Designing a Helical Minibinder for a Bifidobacterial Cytidylyltransferase

A surface that mixes nonpolar side chains with charged ones poses a double problem: a binder must cover the former without leaving the latter short of partners. Such a site was presented by the 2-C-methyl-D-erythritol 4-phosphate cytidylyltransferase of Bifidobacterium bifidum, and the binder was a 68-residue pair of helices.

Target sequence: MTPNPRTICIDVDNTLGDYTGALRRYVQDRWGDKYTCPDPTDYDFSWTPGWPFTGRPDRFRKVHSKAVDNGLYELELAYPHADEALRLIHDAGWRIIIATARKDDGGALPVWLADNHIPYDGIHYGDKLDVRASVLVDDRPDTIRAGVAAGLHVFKPAHEYCQWGGGIVFRDWMDVPCLLEVL

Starting binder: MSRRRRRFLAERRQARALFAPFRKLLQEARRAFEAQGMSGEDFHALQEALLQLLQPEFDQFHEQMERR

Backbone model:
């Protein structure tokens, strides 16, 4: 079974947009310097010391929900070069599917993509392997592992929590169009 | 064209030069694999190995750009 050879599936939070940075700004706006809010060491943020929800997954969900109510998704910053890189990818003939596990984002994603000048051909809510892309870009370790096992080329950002389990690390979105040209 | 876009395009041109030998190698390898009837799974493994070899080159490239 062959995935679509010119379809790329791209995750949003902590892949195209700096979710951690947006959550950090919300927490620091609310509680000041009480929390250091370091970059996560685990995909589950509640395992990372220095956040108001450390050790408390139920509290993470509450803080996240309040952050969303206060514009978390609208204020998330795109990573450097994401817009230019995706424009190059799209101009090269790739079908771009933006995929997300977000729940109840109030329709923020299409607006965010437009505001950040990110080209795309579709949005997929749900299991990313259902896109049947030939290339997957994601930060979630379980999703990366599943993509590698399914025979996809998987590219991943250089976050501490996803350095294992296969896939090709990129440190700047500028690299991804170059990696795709090798395929 | 803005200074930001000009710098991005210039850096992209330099990065693509790092890739040119790898792209040529993969094109030649694909022809050889097809001629020998080897599986697409074997070629995929070669692609992955070569992409991993590119990573240190990108790291070095980005370090040099940071010094400018």
């Amino acid at each position: 079974m062959t995935p679509n050879p010119r379809t790329i599936c791209i995750d949003v939070d902590n892949t195209l947009g700096d979710y951690t940075g947006a959550l950090r700004r919300y927490v620091q706006d609310r509680w000041g310097d009480k929390y250091t809010c370091p970059d996560p060491t685990d995909y589950d943020f509640s395992w990372t010391p220095g956040w108001p929800f450390t050790g408390r997954p139920d509290r993470f969900r509450k803080v996240h929900s309040k952050a969303v109510d206060n514009g978390l998704y609208e204020l998330e910053l795109a990573y450097p070069h994401a817009d230019e890189a995706l424009r190059l990818i799209h101009d090269a003939g790739w079908r771009i599917i933006i995929a997300t596990a977000r729940k109840d984002d109030g329709g923020a994603l299409p607006v965010w993509l437009a505001d950040n000048h990110i080209p795309y051909d579709g949005i997929h809510y749900g299991d990313k392997l259902d896109v049947r892309a030939s290339v997957l870009v994601d930060d979630r370790p379980d999703t990366i592992r599943a993509g590698v096992a399914a025979g996809l080329h998987v590219f991943k950002p250089a976050h501490e929590y996803c350095q294992w389990g296969g896939g090709i690390v990129f440190r700047d979105w500028m690299d991804v169009p170059c990696l795709l040209e090798v395929l | 064209m803005s200074r930001r876009r000009r710098r991005f395009l210039a850096e992209r041109r330099q990065a693509r030069a790092l890739f040119a030998p790898f792209r040529k190698l993969l094109q030649e390898a694909r022809r050889a694999f097809e001629a020998q009837g080897m599986s697409g799974e074997d070629f995929h493994a070669l692609q992955e190995a070569l992409l991993q070899l590119l990573q240190p080159e990108f790291d070095q490239f980005h370090e040099q750009m940071e010094r400018r």

Nothing was measured: all structures were computed, and each change in binding reflects how a predictive model judged the interface. Every variant was compared with the parent, the best design up to that point. Residues cited with numbers above 68 belong to the target, and all others to the binder.

Variant 1. Lysine was put in place of Arg30, glutamate in place of Gln47 and isoleucine in place of Phe58. Arg30 had hydrogen-bonded to the target's Leu183 backbone and Gln47 to His153, while Phe58 lay against Asp175 and Leu179. The combination was predicted to be very harmful. No reliable binding arrangement emerged, and no single substitution could be blamed.

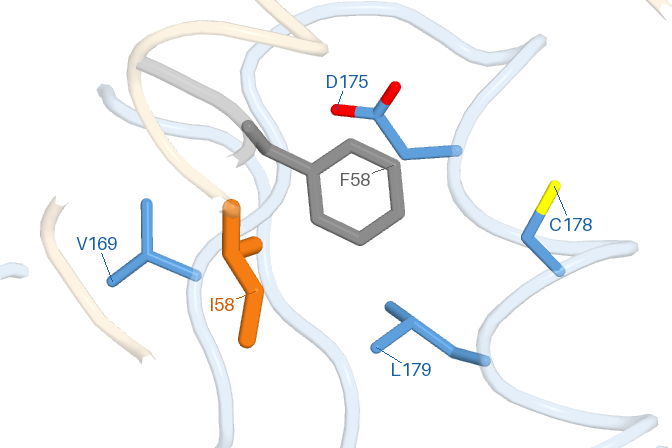
Isoleucine in place of Phe58, overlaid on the parent's pose near Val169, Asp175, Cys178 and Leu179, with the old side chain gray, the new one orange and target residues blue. The close-ups each come from a single predicted structure, whose polar contacts are dashed; the text counts only contacts that most of the models share.

Variant 2. Alanine replaced Leu54, a second-helix residue that only grazed the target's Val182. The result was a predicted gain, and this became the parent. Ala54 made no lasting contact, but Arg16 reached Cys178 and Arg30 bonded to the Val182 backbone. Removing bulk may have let the helices settle differently.

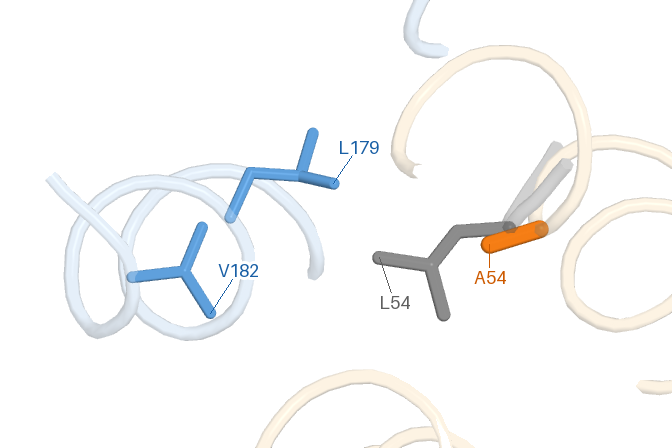
Alanine in place of Leu54, with target Leu179 and Val182.

Variant 3. The first helix received tyrosine in place of Leu9, which had no persistent contact, and histidine in place of Arg12, which touched Leu88 and formed a salt bridge with Glu181. The pair was predicted to strengthen binding and was kept. Both rings met Leu88, and His12 also touched Pro177 and Met174, hydrogen-bonding to the latter's backbone. Better coverage of this nonpolar patch probably outweighed the lost salt bridge.

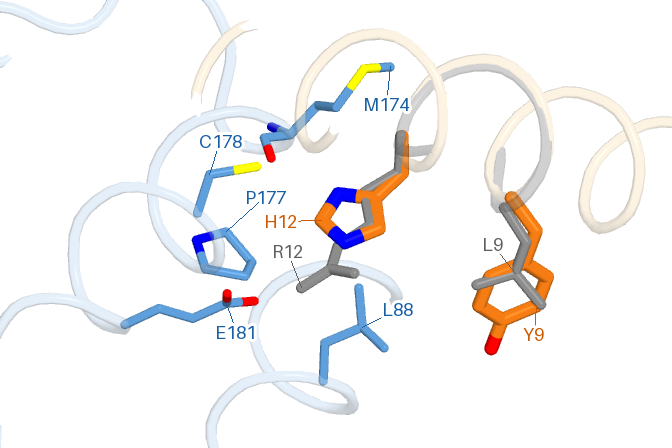
Histidine in place of Arg12 and tyrosine in place of Leu9, with target Leu88, Met174, Pro177 and Glu181.

Variant 4. Arginine was tried in place of Asp59, which rested against the target's Arg171. This was expected to hurt. Two positive charges now lay close together, and their repulsion plausibly explained why the binder shifted and Arg4 lost its salt bridge with Asp83.

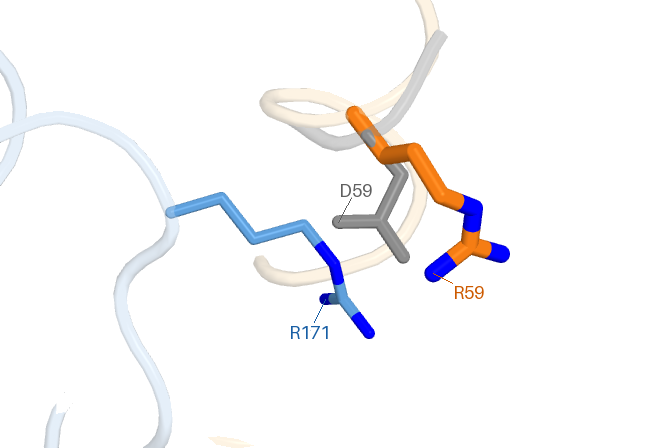
Arginine in place of Asp59, with target Arg171.

Variant 5. Histidine replaced Arg4, asparagine replaced Arg16 and glycine replaced Asp59. Arg4 had paired with Asp83 and Glu84, Arg16 had paired with Glu181 and touched Cys178, and Asp59 had touched Arg171. A large loss was predicted. The binder could not be placed with confidence, perhaps because charge complementarity was removed at several points at once.

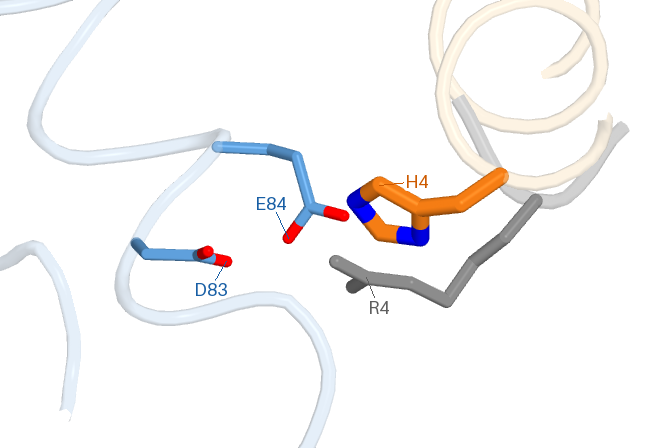
Histidine in place of Arg4, overlaid on the parent's pose, with target Asp83 and Glu84.

Variant 6. Histidine stood in place of Arg23, which formed a salt bridge with Glu181 and lay against Val182. It was predicted to weaken binding sharply. His23 still touched Glu181 but kept neither the bridge nor the Val182 contact, suggesting that a short, mostly neutral ring could not do the work of a long cation.

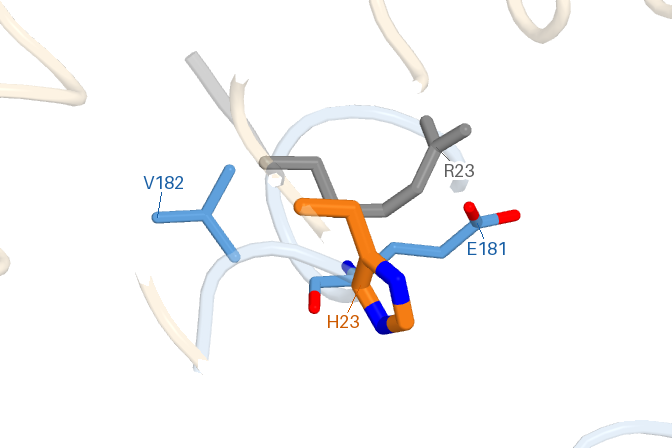
Histidine in place of Arg23, with target Glu181 and Val182.

Variant 7. The second helix took arginine in place of His44, aspartate in place of Gln47 and valine in place of Phe58. His44 and Gln47 had hydrogen-bonded to His153, Gln47 also to the Val182 backbone, and Phe58 had touched Asp175. The set was predicted to diminish binding. Arg44 found the Gly151 backbone, but the original hydrogen bonds disappeared and Val58 scarcely reached Asp175, apparently a poor exchange.

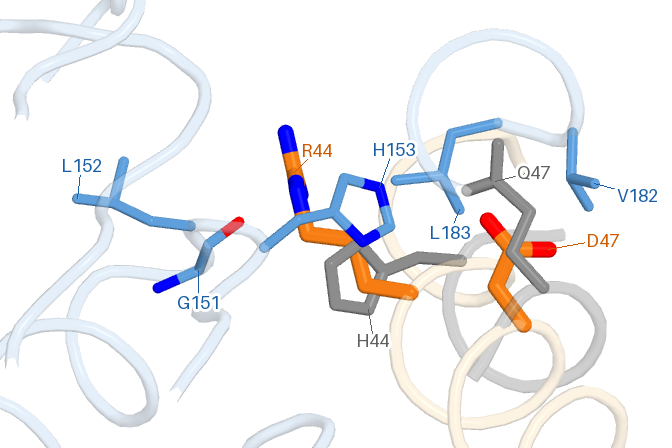
Arginine in place of His44 and aspartate in place of Gln47, with target Gly151, Leu152, His153, Val182 and Leu183.

Variant 8. Serine was placed at Arg23, the partner of Glu181 and Val182. This was predicted to be harmful, though less so than histidine. Ser23 only brushed those residues, again pointing to a need for reach and positive charge. The contacts did not explain why serine fared better than histidine.

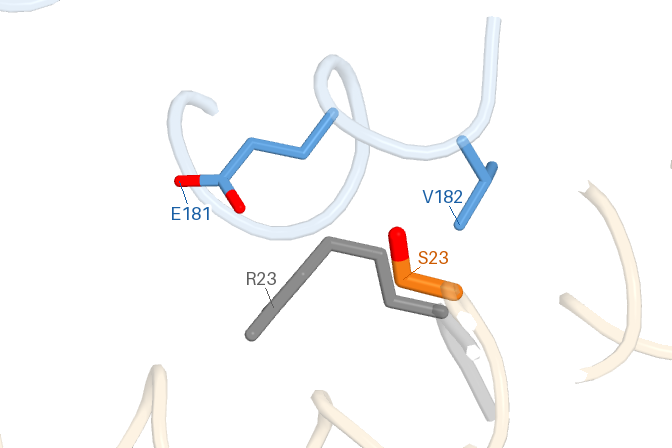
Serine in place of Arg23, with target Glu181 and Val182.

Variant 9. Glutamate went in place of Ala32, a first-helix residue with no steady hold on the target. The substitution was predicted to be helpful and was carried forward. Glu32 also stayed clear of the target, so the contacts offered no explanation.

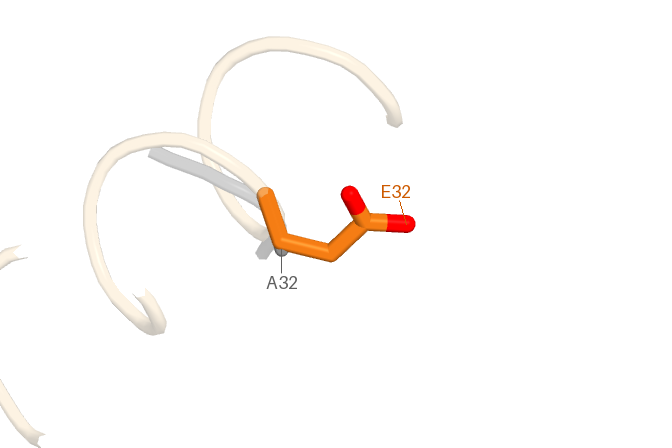
Glutamate in place of Ala32, with no target residue near enough to draw.

Variant 10. Lysine replaced Arg5, tyrosine replaced Phe8 and proline replaced Leu51. Arg5 had paired with Asp83 near Arg87; Phe8 had touched His81, Glu84, Leu88 and Met174; and Leu51 had covered Ile168, Leu179 and Val182. Binding was predicted to weaken greatly, with no dependable pose. Proline, which disrupts helices, was a likely culprit, but it was not tested alone.

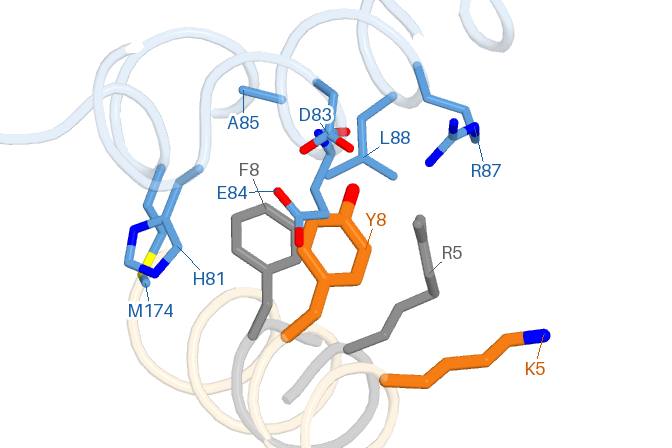
Tyrosine in place of Phe8 and lysine in place of Arg5, overlaid on the parent's pose, with target His81, Asp83, Glu84, Arg87, Leu88 and Met174.

Variant 11. Leucine was introduced in place of Phe58, which lay against Asp175 and Leu179. It was predicted to boost binding and entered the parent. Leu58 kept both contacts. Elsewhere Phe8, Leu26 and His44 gained neighbors, although His12 lost its hydrogen bond. The smaller side chain may have eased the fit, and it lacks the beta branching, unfavorable in helices, of the isoleucine and valine tried earlier alongside other substitutions.

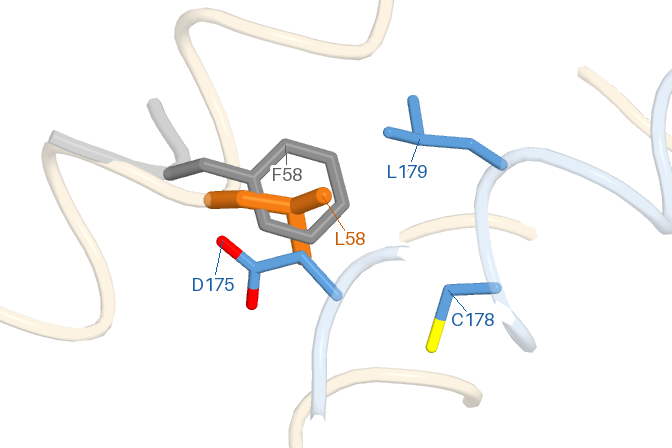
Leucine in place of Phe58, with target Asp175, Cys178 and Leu179.

Variant 12. Tryptophan took the place of Ala15, which barely reached the target's Cys178. The outcome was a large predicted loss. Trp15 did meet Cys178, but His12 parted from Met174, Arg5 from Glu84 and Gln55 from Ile168, as though the bulky ring had wedged the surfaces apart.

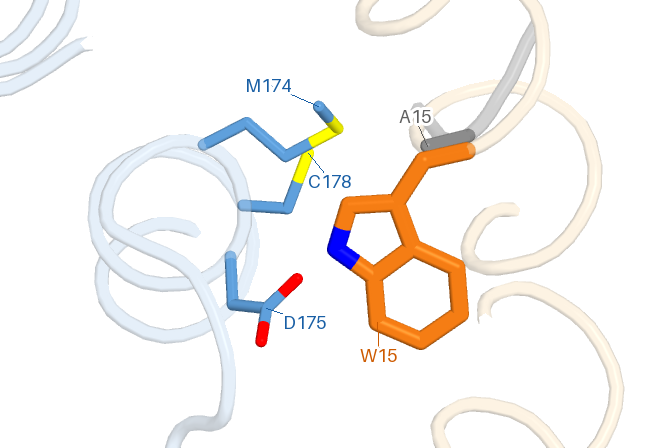
Tryptophan in place of Ala15, with target Met174, Asp175 and Cys178.

Variant 13. Tyrosine replaced Arg5, lysine replaced Arg23 and arginine replaced Gln52. The original arginines had formed salt bridges with Asp83 and Glu181, respectively, and Gln52 had touched Ile168. Together the substitutions were expected to hurt considerably. Tyr5 lay against Glu84 and Arg87 without the Asp83 bridge, Lys23 kept its bridge but packed less closely, and Arg52 still touched Ile168. Either loss could have contributed.

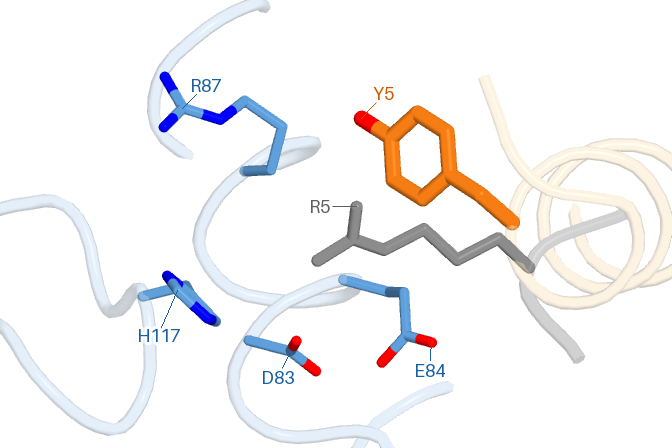
Tyrosine in place of Arg5, with target Asp83, Glu84, Arg87 and His117.

Variant 14. Valine stood in place of Tyr9, aspartate in place of Glu11 and leucine in place of His12. Between them, the old residues had covered Leu88 and Met174. The trio was predicted to diminish binding markedly. The binder moved, Val9 and Asp11 lost contact, and Leu12 met Glu181 instead. Uncovering the nonpolar patch probably loosened the first helix.

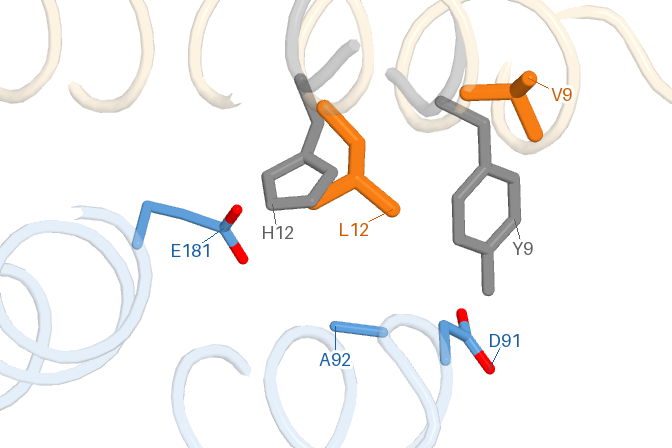
Leucine in place of His12 and valine in place of Tyr9, with the parent overlaid on the new pose near target Asp91, Ala92 and Glu181.

Variant 15. Arginine replaced Leu26, isoleucine replaced Leu50 and proline replaced Leu51. All three leucines had touched Val182; Leu26 and Leu51 also met Leu183, and Leu51 reached Phe155, Ile168 and Leu179. The changes were predicted to be severely harmful. No trustworthy pose remained, consistent with putting both a charge and a helix breaker into a nonpolar cluster.

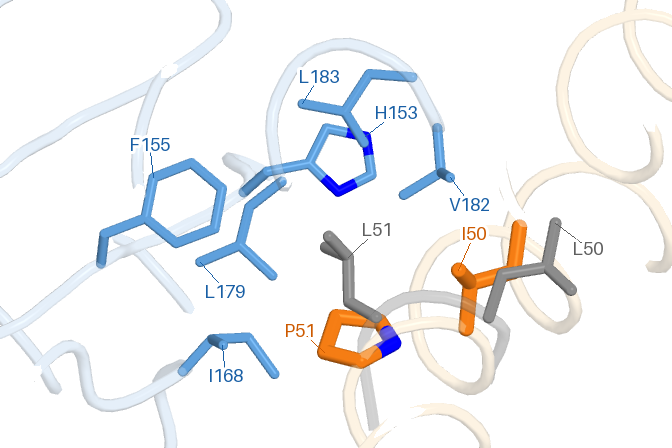
Proline in place of Leu51 and isoleucine in place of Leu50, overlaid on the parent's pose, with target Phe155, Ile168, Leu179, Val182 and Leu183.

Variant 16. Leucine went in place of Ala15, tyrosine in place of Phe33 and aspartate in place of Glu63. Ala15 had grazed Cys178, and the others had no stable contact. The set was expected to help and was retained. Leu15 lay against Met174 and Cys178, Asp63 formed a salt bridge with Arg171, and Tyr33 remained out of contact. Leucine seemed to fit where tryptophan had not, although the credit could not be divided.

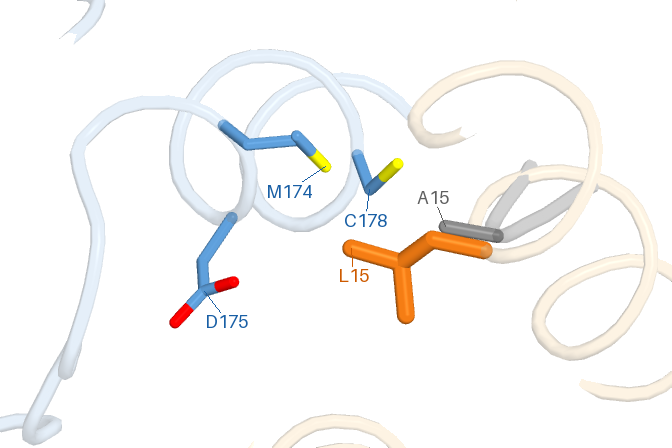
Leucine in place of Ala15, with target Met174, Asp175 and Cys178.

Variant 16 was the best design overall, with a confidently modelled interface and far better predicted binding than the starting binder. It carried Tyr9, His12, Leu15, Glu32, Tyr33, Ala54, Leu58 and Asp63.

Final binder: MSRRRRRFYAEHRQLRALFAPFRKLLQEARREYEAQGMSGEDFHALQEALLQLAQPELDQFHDQMERR

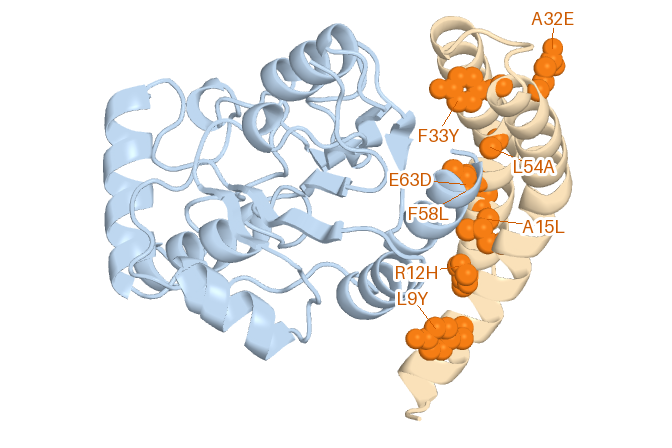
The final complex, with the target pale blue, the binder pale orange and side chains that differ from the start as orange spheres.

The predictions favored nonpolar packing flanked by matched charges. Rings at binder positions 8, 9 and 12 covered the target's Leu88 and Met174, while Phe19 and leucines at 26, 50 and 51 gathered around Val182. Moderate size suited positions 15 and 58, where leucine served, and alanine was preferred at 54. Arginines at 4 and 5 faced Asp83 and Glu84, those at 16 and 23 faced Glu181, and acids at 59, 63 and 66 faced Arg171. His44, Gln47 and Glu48 supplied hydrogen bonds to His153. Among single substitutions, the predictions disfavored shortening and neutralizing Arg23, a positive charge at 59 and tryptophan at 15. Proline at 51 and smaller residues at 9, 11 and 12 also appeared best avoided, although that evidence came only from combined substitutions.